# Reading a Nanobody Interface with a Cyanobacterial TIGR03792 Protein

Target, a cyanobacterial protein of the TIGR03792 family: MVIEFLRIEVTAQYREQYLQLDREIWTTALAKCPGFISKEVLLNPNKPAEVILIIRWASREEWKSTSCQLLAEVEAQFALATGSIHHQIIESVEYQVIAQ

Starting binder, a 126-residue nanobody: EVQLVESGGGVVQPGGSLRLSCAASGFTDDFDIMYWYRQAAGIERELIASITTGGKSLYVDSVKGRFTISRDNSENTMYLQMNSLRAEDTGLYYCARFPLSEDRPTTYPNRENLYWGQGTLVTVSS

Folding the sequences together gives this model.
Amino acid sequence: MVIEFLRIEVTAQYREQYLQLDREIWTTALAKCPGFISKEVLLNPNKPAEVILIIRWASREEWKSTSCQLLAEVEAQFALATGSIHHQIIESVEYQVIAQ
Amino acid sequence: EVQLVESGGGVVQPGGSLRLSCAASGFTDDFDIMYWYRQAAGIERELIASITTGGKSLYVDSVKGRFTISRDNSENTMYLQMNSLRAEDTGLYYCARFPLSEDRPTTYPNRENLYWGQGTLVTVSS
């Protein structure tokens, strides 16, 4: 199992709208991808302009197997839906989950 | 070296038409999203249209039915046909590109990795 960690900066006033669009567009698309397990959204109450995404994949192979055509179509849809809402990945990390 | 070069801007009367081009060079990725943005004086750039490598196009409501985005992958060129131009369409028009590869580090594209052209000016004057 692999975790994709994303720290996203987003305009604080529009963070709720951003999360709704992210759920409707990105999460809906990822839920159909082979190897997708879950996506969790974390909010730090002291950082209103920040969102953390925790995306769990069954394997790195399955994670990387998602087609570029699908990702392009999803991102194009998301970019138009979010419009002028500033959002940007400011940190990304891959974790391997090991059994204890 | 990667480049995006816009052309076709100019001065036109309301109700007129222009066709913008964006020539892309130096890109090796098989997939991308290409965009047209516009920027009026004193306002942030706004996304107006997008097209994927597969030719799927999307528009903001303010340009639907008036603007048409297209691309020629063999020439690595994107176009924006602008019809029924209005004064509020005046601005600097930018081409932008998200390259996509199988070696991508994240599922979500990073918007900091957009390539930008220099812009081409469109003036709609009455």

The site has two adjoining parts. A helix running from target C68 to L80 meets the nanobody's three CDR loops and some of its framework. Beside it, CDR3 reaches a surface where target strand residues E4, L6, L53 and I55 join target helix residues D22, W26 and W63.

All structures and binding effects here are computed, and experiments would be needed to confirm them. Numbering runs sequentially along each chain, without an antibody scheme. Mutations are always in the binder, and target residues are marked as such.

## Variant 1

Problem: S101 in CDR3 only grazes target C68. What does S101Y do to the starting design?

Solution: Predicted binding is stronger, and this variant becomes the current lead. Tyrosine makes the same marginal contact with target C68, so the contacts do not explain the gain.

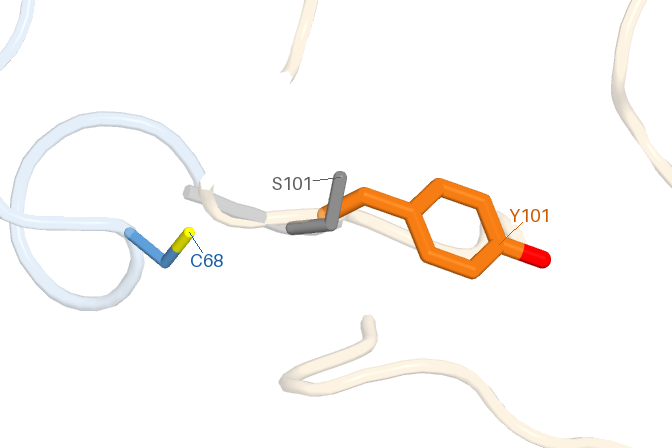
S101Y beside target C68, with the old side chain in gray, the new one in orange and the target in blue. Throughout, dashed lines are the polar contacts of just the one model drawn; the discussion ignores those that don't recur across predictions.

## Variant 2

Problem: In CDR3, L100 rests against target A72, while R111 forms a salt bridge with target E75 and touches target H87. How does L100I/R111I compare with the current lead?

Solution: Predicted affinity is about the same, and the pair is not kept. I100 touches target C68 and A72, while I111 gives up the salt bridge and lies against target Q88. Added packing may offset the lost charge pair, or neither may matter much.

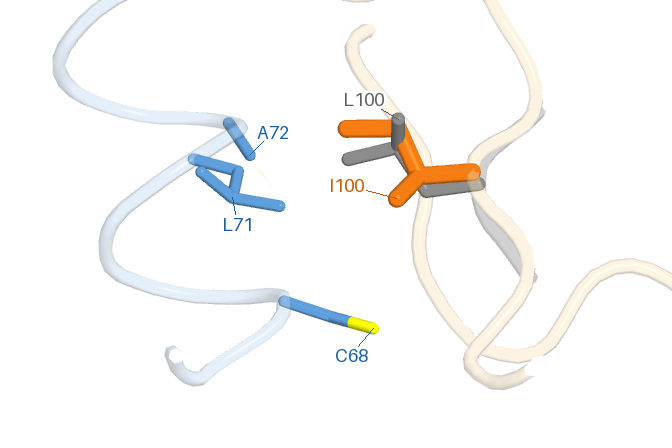
L100I with target C68, L71 and A72.

## Variant 3

Problem: P109 in CDR3 sits against target W26 and E75. What follows from P109Y?

Solution: Predicted binding is essentially unchanged, so proline stays. Y109 contacts target L71 instead. T107 gains target W26 and R111 gains target A79 and T82, while R104 loses its hydrogen bond to the backbone of target T66. The loop seems to trade contacts of similar worth.

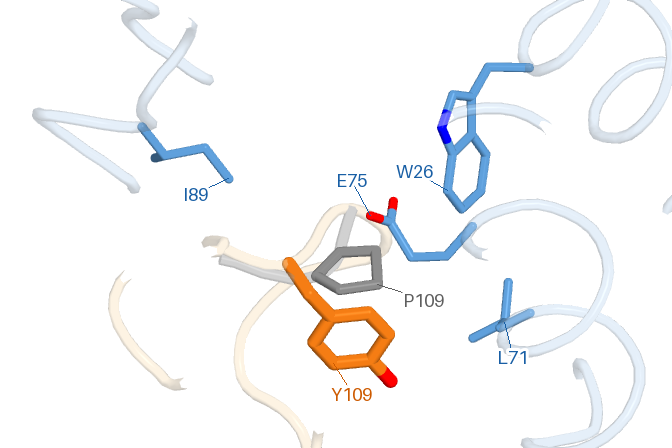
P109Y among target W26, L71, E75 and I89.

## Variant 4

Problem: T52 in CDR2 touches target A72 and E73. In CDR3, R104 hydrogen-bonds with target K64 and T66 and leans on target L71, while R111 meets target E75 and H87. What is the effect of T52A/R104F/R111G?

Solution: Predicted binding is far weaker, and the current lead stands. The model cannot place this binder reliably. Trimming two contacting side chains and removing the polar tip of R104 may cost too much at once, but no single mutation can be blamed.

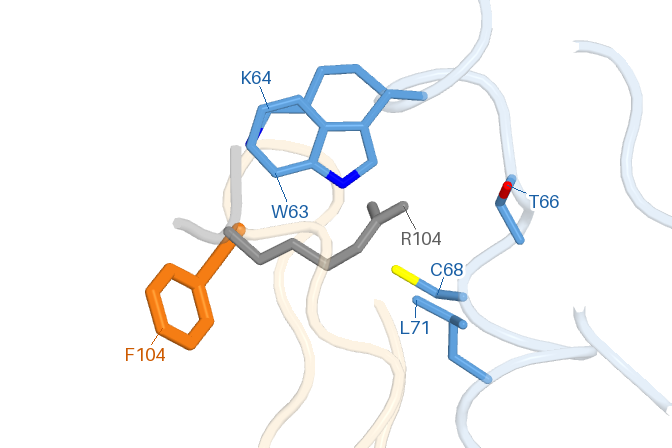
R104F, overlaid on the earlier design's pose, with target W63, K64, T66, C68 and L71.

## Variant 5

Problem: L100 makes a nonpolar contact with target A72. How does the complex respond to L100K?

Solution: The mutation is predicted to destabilize the complex greatly and is dropped. Lysine finds no lasting partner. I33 loses target E75 and T52 loses target A72 and E73, although Y101 picks up target W63 and K64. A charge probably suits this nonpolar patch poorly and shifts the binder along the site.

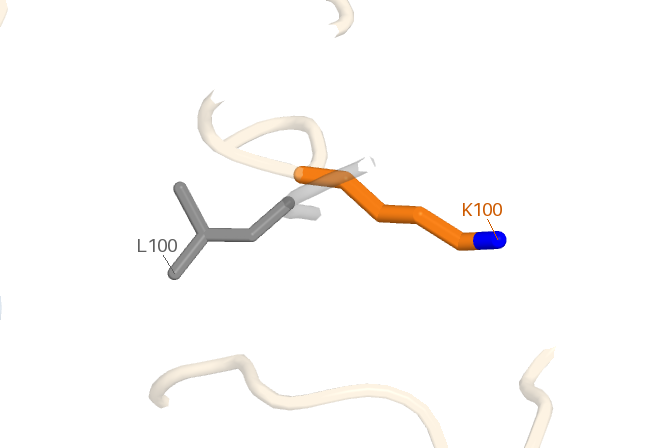
L100K, with the old binder superimposed on the new pose.

## Variant 6

Problem: F31 in CDR1 covers target C68, Q69 and A72. What happens with the smaller, polar side chain of F31N?

Solution: Predicted affinity falls, so phenylalanine remains. Asparagine touches only target C68, which suggests that it covers too little of the start of the helix.

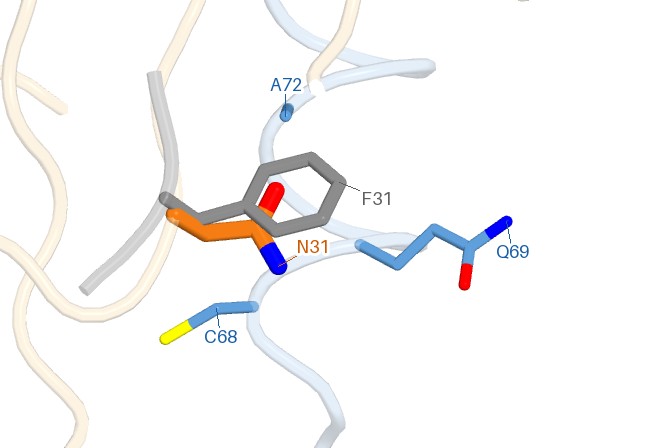
F31N facing target C68, Q69 and A72.

## Variant 7

Problem: I33 in CDR1 contacts target A72 and E75, and S50 in CDR2 skims target A76. T107 in CDR3 hydrogen-bonds to target E4 and W63. How does I33D/S50L/T107M fare?

Solution: Predicted affinity is much lower, and the variant is discarded. No dependable binding geometry emerges. Aspartate could repel target E75, leucine could crowd the helix, and methionine lacks threonine's hydrogen-bonding hydroxyl, but these possibilities cannot be separated.

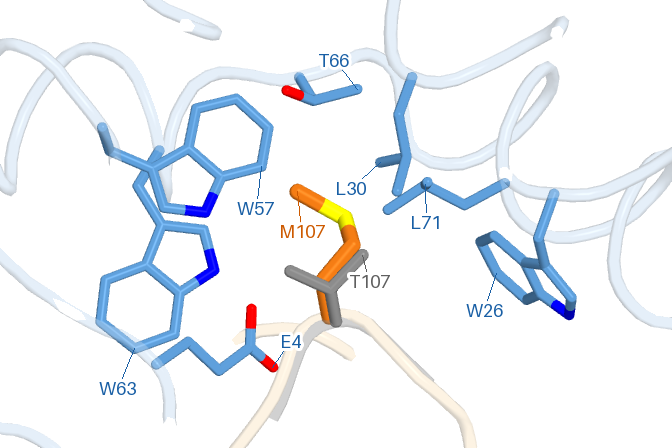
T107M with nearby target residues, including E4, W26, W57 and W63.

## Variant 8

Problem: Y101 lies at the edge of contact with target C68. What does Y101I change?

Solution: Predicted binding is weaker, and tyrosine is retained. Isoleucine is just as peripheral, so the contacts offer no explanation. Its branching near the backbone might affect the shape of CDR3.

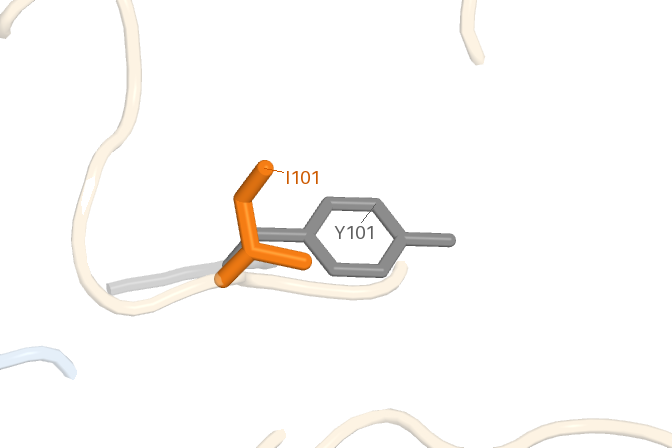
Y101I, with no target residue near enough to be drawn.

## Variant 9

Problem: L58 in CDR2 touches target A76 and Q77, and T107 bonds to target E4 and W63. Y108 in CDR3 nestles among target L6, W26, L53 and I55 and hydrogen-bonds to target D22 and K39. What comes of L58F/T107P/Y108F?

Solution: The combination is predicted to impair binding and is not adopted. F58 adds target E73 and L80, but P107 exchanges its hydrogen bonds for nonpolar contacts, and F108 leaves its pocket for target I89. R104 also loses its partners. Removing the polar groups at 107 and 108 probably unseats CDR3, though neither mutation is tested alone.

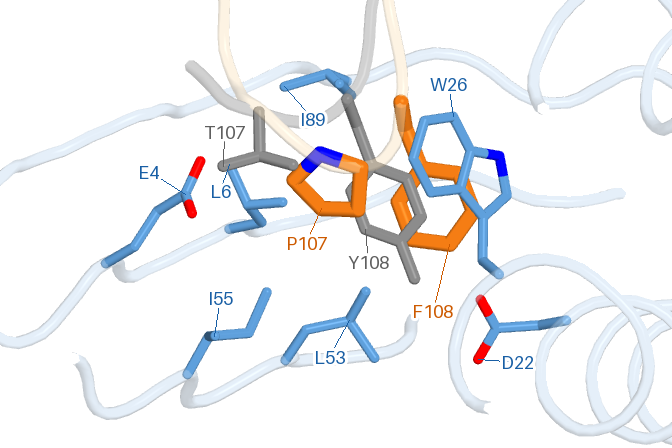
Y108F and T107P with target E4, L6, D22, W26, L53, I55 and I89.

## Variant 10

Problem: F31 lies across target C68, Q69 and A72. Where does F31Q leave predicted affinity?

Solution: Predicted affinity holds roughly level, and the current lead is unchanged. Glutamine keeps target C68 and Q69, and E102 also reaches target C68. An aromatic ring appears unnecessary here, and reaching target Q69 may be what distinguishes glutamine from the shorter asparagine.

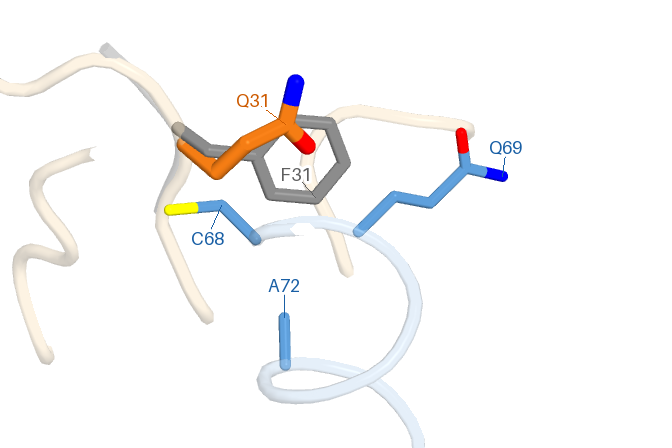
F31Q next to target C68, Q69 and A72.

## Variant 11

Problem: Y35 in CDR1 lightly brushes target E75, A76 and A79. L100 contacts target A72, and P109 contacts target W26 and E75. What does Y35E/L100Y/P109R do?

Solution: Predicted affinity falls sharply, so none of these is kept. Y100 spreads over target C68, L71 and A72, and R109 forms a salt bridge with target E75. However, E35 has no stable partner, T52 loses target E73, and R104 loses its bonds to target K64 and T66. The new contacts may come at the expense of more useful ones.

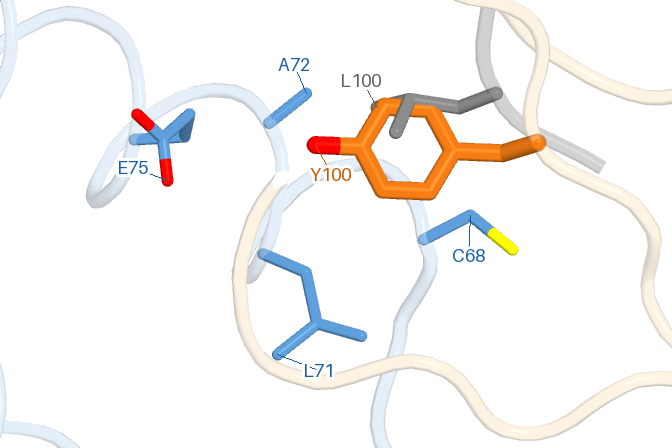
L100Y with target C68, L71, A72 and E75.

## Variant 12

Problem: P109 still rests on target W26 and E75. How does P109R behave on its own?

Solution: It is predicted to impair binding and is set aside. Arginine now only grazes target I89, with no salt bridge. T106 loses target L6 and R104 loses its bond to target T66, despite new contacts by E102 and T107. Since tyrosine is tolerated here, the long charged side chain is a likelier cause than the loss of proline.

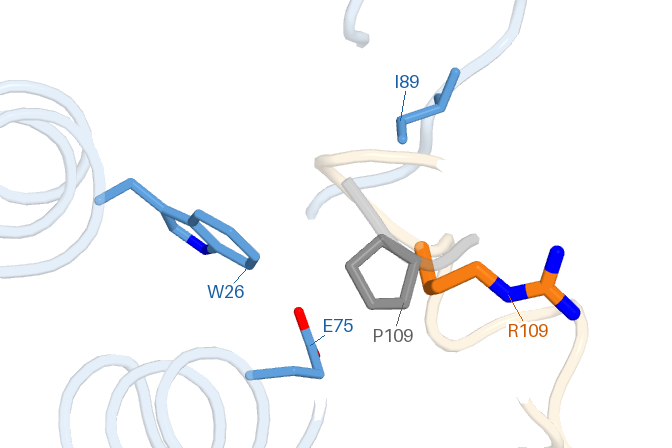
P109R with target W26, E75 and I89.

## Variant 13

Problem: I33 touches target A72 and E75, L100 touches target A72, and R104 engages target K64, T66 and L71. What results from the aromatic substitutions I33H/L100Y/R104Y?

Solution: Predicted binding is much weaker, and the current lead carries on. H33 contacts target Q69, A72 and E73, Y100 contacts target C68, and Y104 keeps only the backbone bond to target K64. T52, K56 and L58 lose helix contacts as framework E44 reaches target H86. Together, the rings may force the nanobody into a different seating.

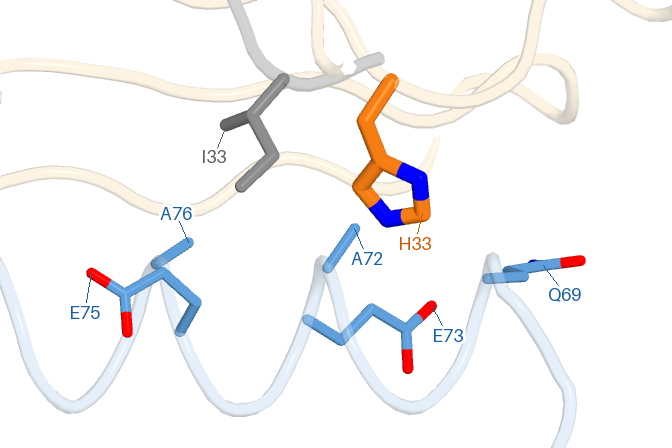
I33H alongside target Q69, A72, E73, E75 and A76.

## Variant 14

Problem: I33 sits on target A72 and E75, while Y59 in CDR2 scarcely reaches target L80. What is expected of I33M/Y59Q?

Solution: The pair is predicted to destabilize the complex severely and is rejected. Both new residues keep the old partners, so the contacts do not account for the loss. Isoleucine's compact shape or tyrosine's support of CDR2 could matter.

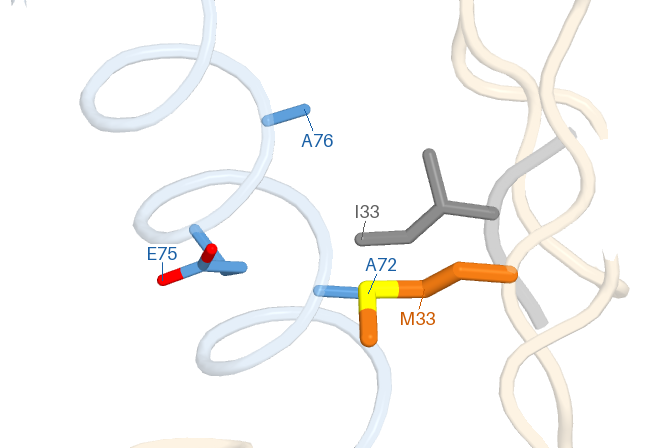
I33M with target A72, E75 and A76.

## Variant 15

Problem: Y101 has only a glancing contact with target C68. How does Y101V compare?

Solution: Predicted affinity is lower, and tyrosine stays. Valine also grazes target C68, again leaving the difference unexplained. Tyrosine outperforms serine, isoleucine and valine, perhaps through an effect within the loop.

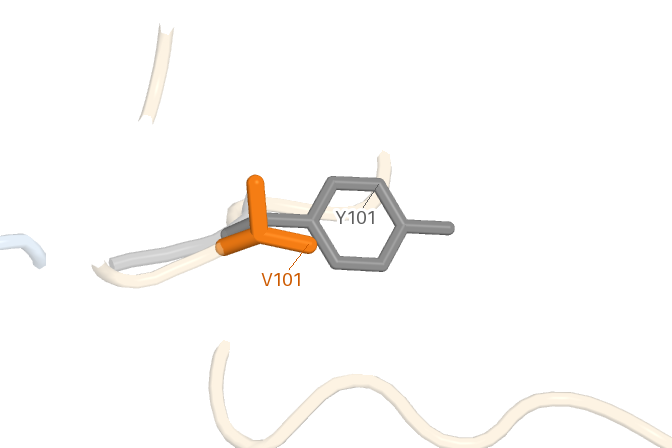
Y101V, with no target residue within drawing distance.

## Variant 16

Problem: I33 contacts target A72 and E75, and Y59 skims target L80. What happens with the nonpolar replacements I33L/Y59V?

Solution: Predicted binding is far weaker, and neither is carried forward. Leucine keeps both partners and adds target A76, while valine still skims target L80, so no lost contact explains the result. As in variant 14, positions 33 and 59 change together, and either could be responsible.

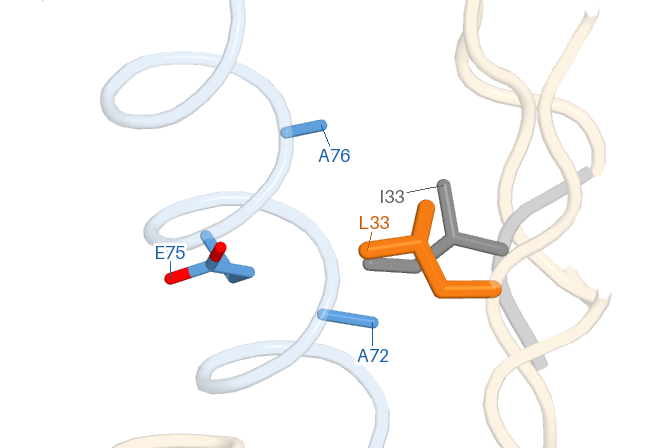
I33L with target A72, E75 and A76.

## Variant 17

Problem: Within CDR3, L100 touches target A72, T106 touches target L6, and E112 hydrogen-bonds to target Q88. What is the effect of L100I/T106S/E112R?

Solution: Predicted affinity rises, making this the current lead. I100 fits against target C68, L71 and A72. S106 makes only light contacts, including target E4 and L6, and R112 merely brushes target Q88. Broader nonpolar packing at 100 is a plausible contributor, but L100I is never tested alone and gives no net gain alongside R111I.

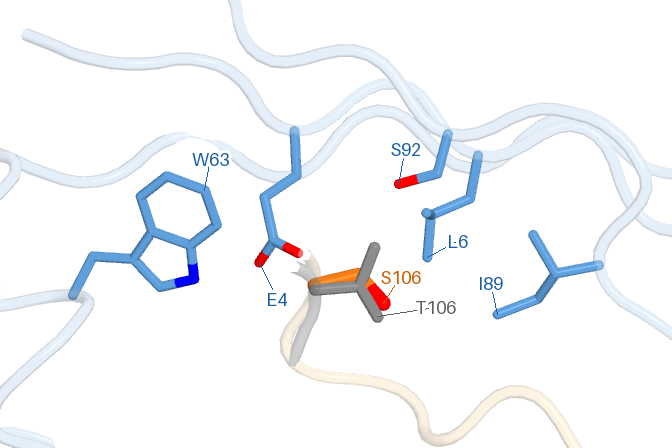
T106S among target E4, L6, W63, I89 and S92.

## Variant 18

Problem: F31 covers target C68, Q69 and A72, and P109 lies against target W26 and E75. What does shrinking both with F31V/P109G do?

Solution: The pair is predicted to stabilize the complex and joins the current lead. V31 retains target C68 and Q69, the backbone of G109 hydrogen-bonds to target E75, and T107 gains target W26. Glycine offers flexibility and a backbone NH that proline lacks, which may help, although the valine could also contribute.

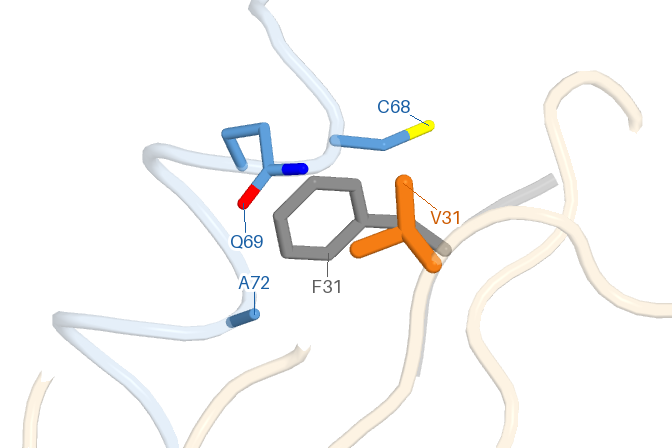
F31V with target C68, Q69 and A72.

## Variant 19

Problem: R104 bonds through its own backbone to target K64, hydrogen-bonds to the backbone of target T66, and lies along target L71. What follows from the charge reversal R104D?

Solution: Predicted affinity falls steeply, so arginine is kept. Aspartate only just reaches target K64. Farther along the loop, G109 and N110 lose their bonds to target E75 and I89, and T107 shifts from target W26 to target L30 and W57. Arginine's reach and hydrogen-bond donors probably help position much of CDR3.

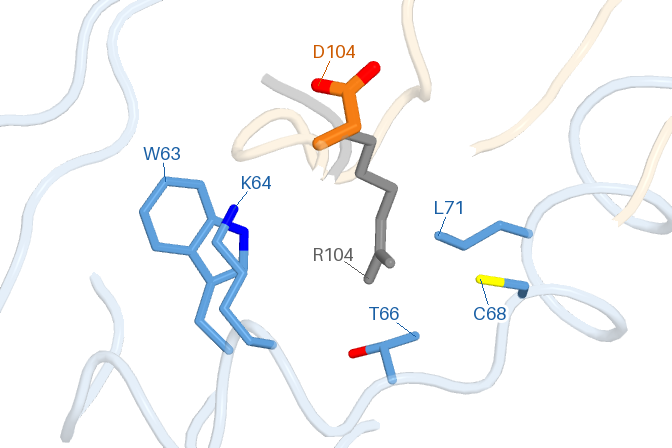
R104D with target W63, K64, T66, C68 and L71.

## The final design

The best design is variant 18, which carries F31V/L100I/S101Y/T106S/P109G/E112R. Its predicted binding is far stronger than that of the starting nanobody, and its interface is modelled with confidence.

Final sequence: EVQLVESGGGVVQPGGSLRLSCAASGFTDDVDIMYWYRQAAGIERELIASITTGGKSLYVDSVKGRFTISRDNSENTMYLQMNSLRAEDTGLYYCARFPIYEDRPSTYGNRRNLYWGQGTLVTVSS

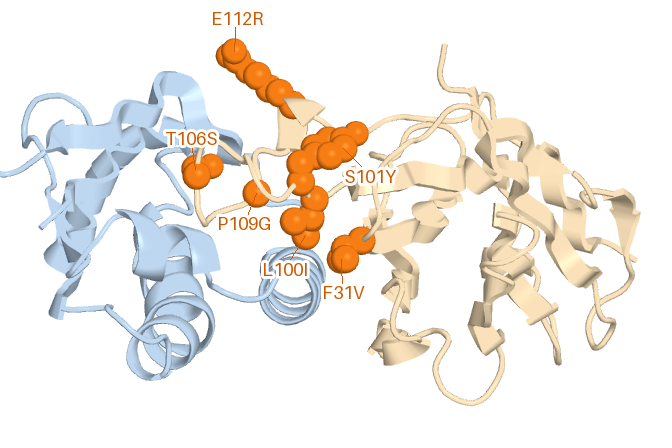
The final complex, with the target in pale blue, the binder in pale orange and side chains that differ from the start as orange spheres.

## What this target wants from a binder

Along the target helix, the predictions favor compact nonpolar packing, with I100 against target C68, L71 and A72, and I33 against target A72, E75 and A76. Position 31 accepts varied side chains that reach both target C68 and Q69. L47, T52, K56, L58 and V60 cover more of the helix, though none is tested alone.

In CDR3, the predictions favor arginine at 104 and tyrosine at 101, the latter for reasons the contacts do not reveal. They also point to keeping the hydroxyls of T107, directed at target E4 and W63, and Y108, directed at target D22 and K39 from a largely hydrophobic pocket. Glycine at 109, introduced with V31, allows a backbone bond to target E75, whereas the R111 salt bridge appears dispensable.

The predictions disfavor lysine at 100, aspartate at 104, arginine at 109, asparagine at 31, and isoleucine or valine at 101. They also argue against changing I33 and Y59 together or crowding several new rings against the helix. An added contact is worth judging by what it displaces elsewhere.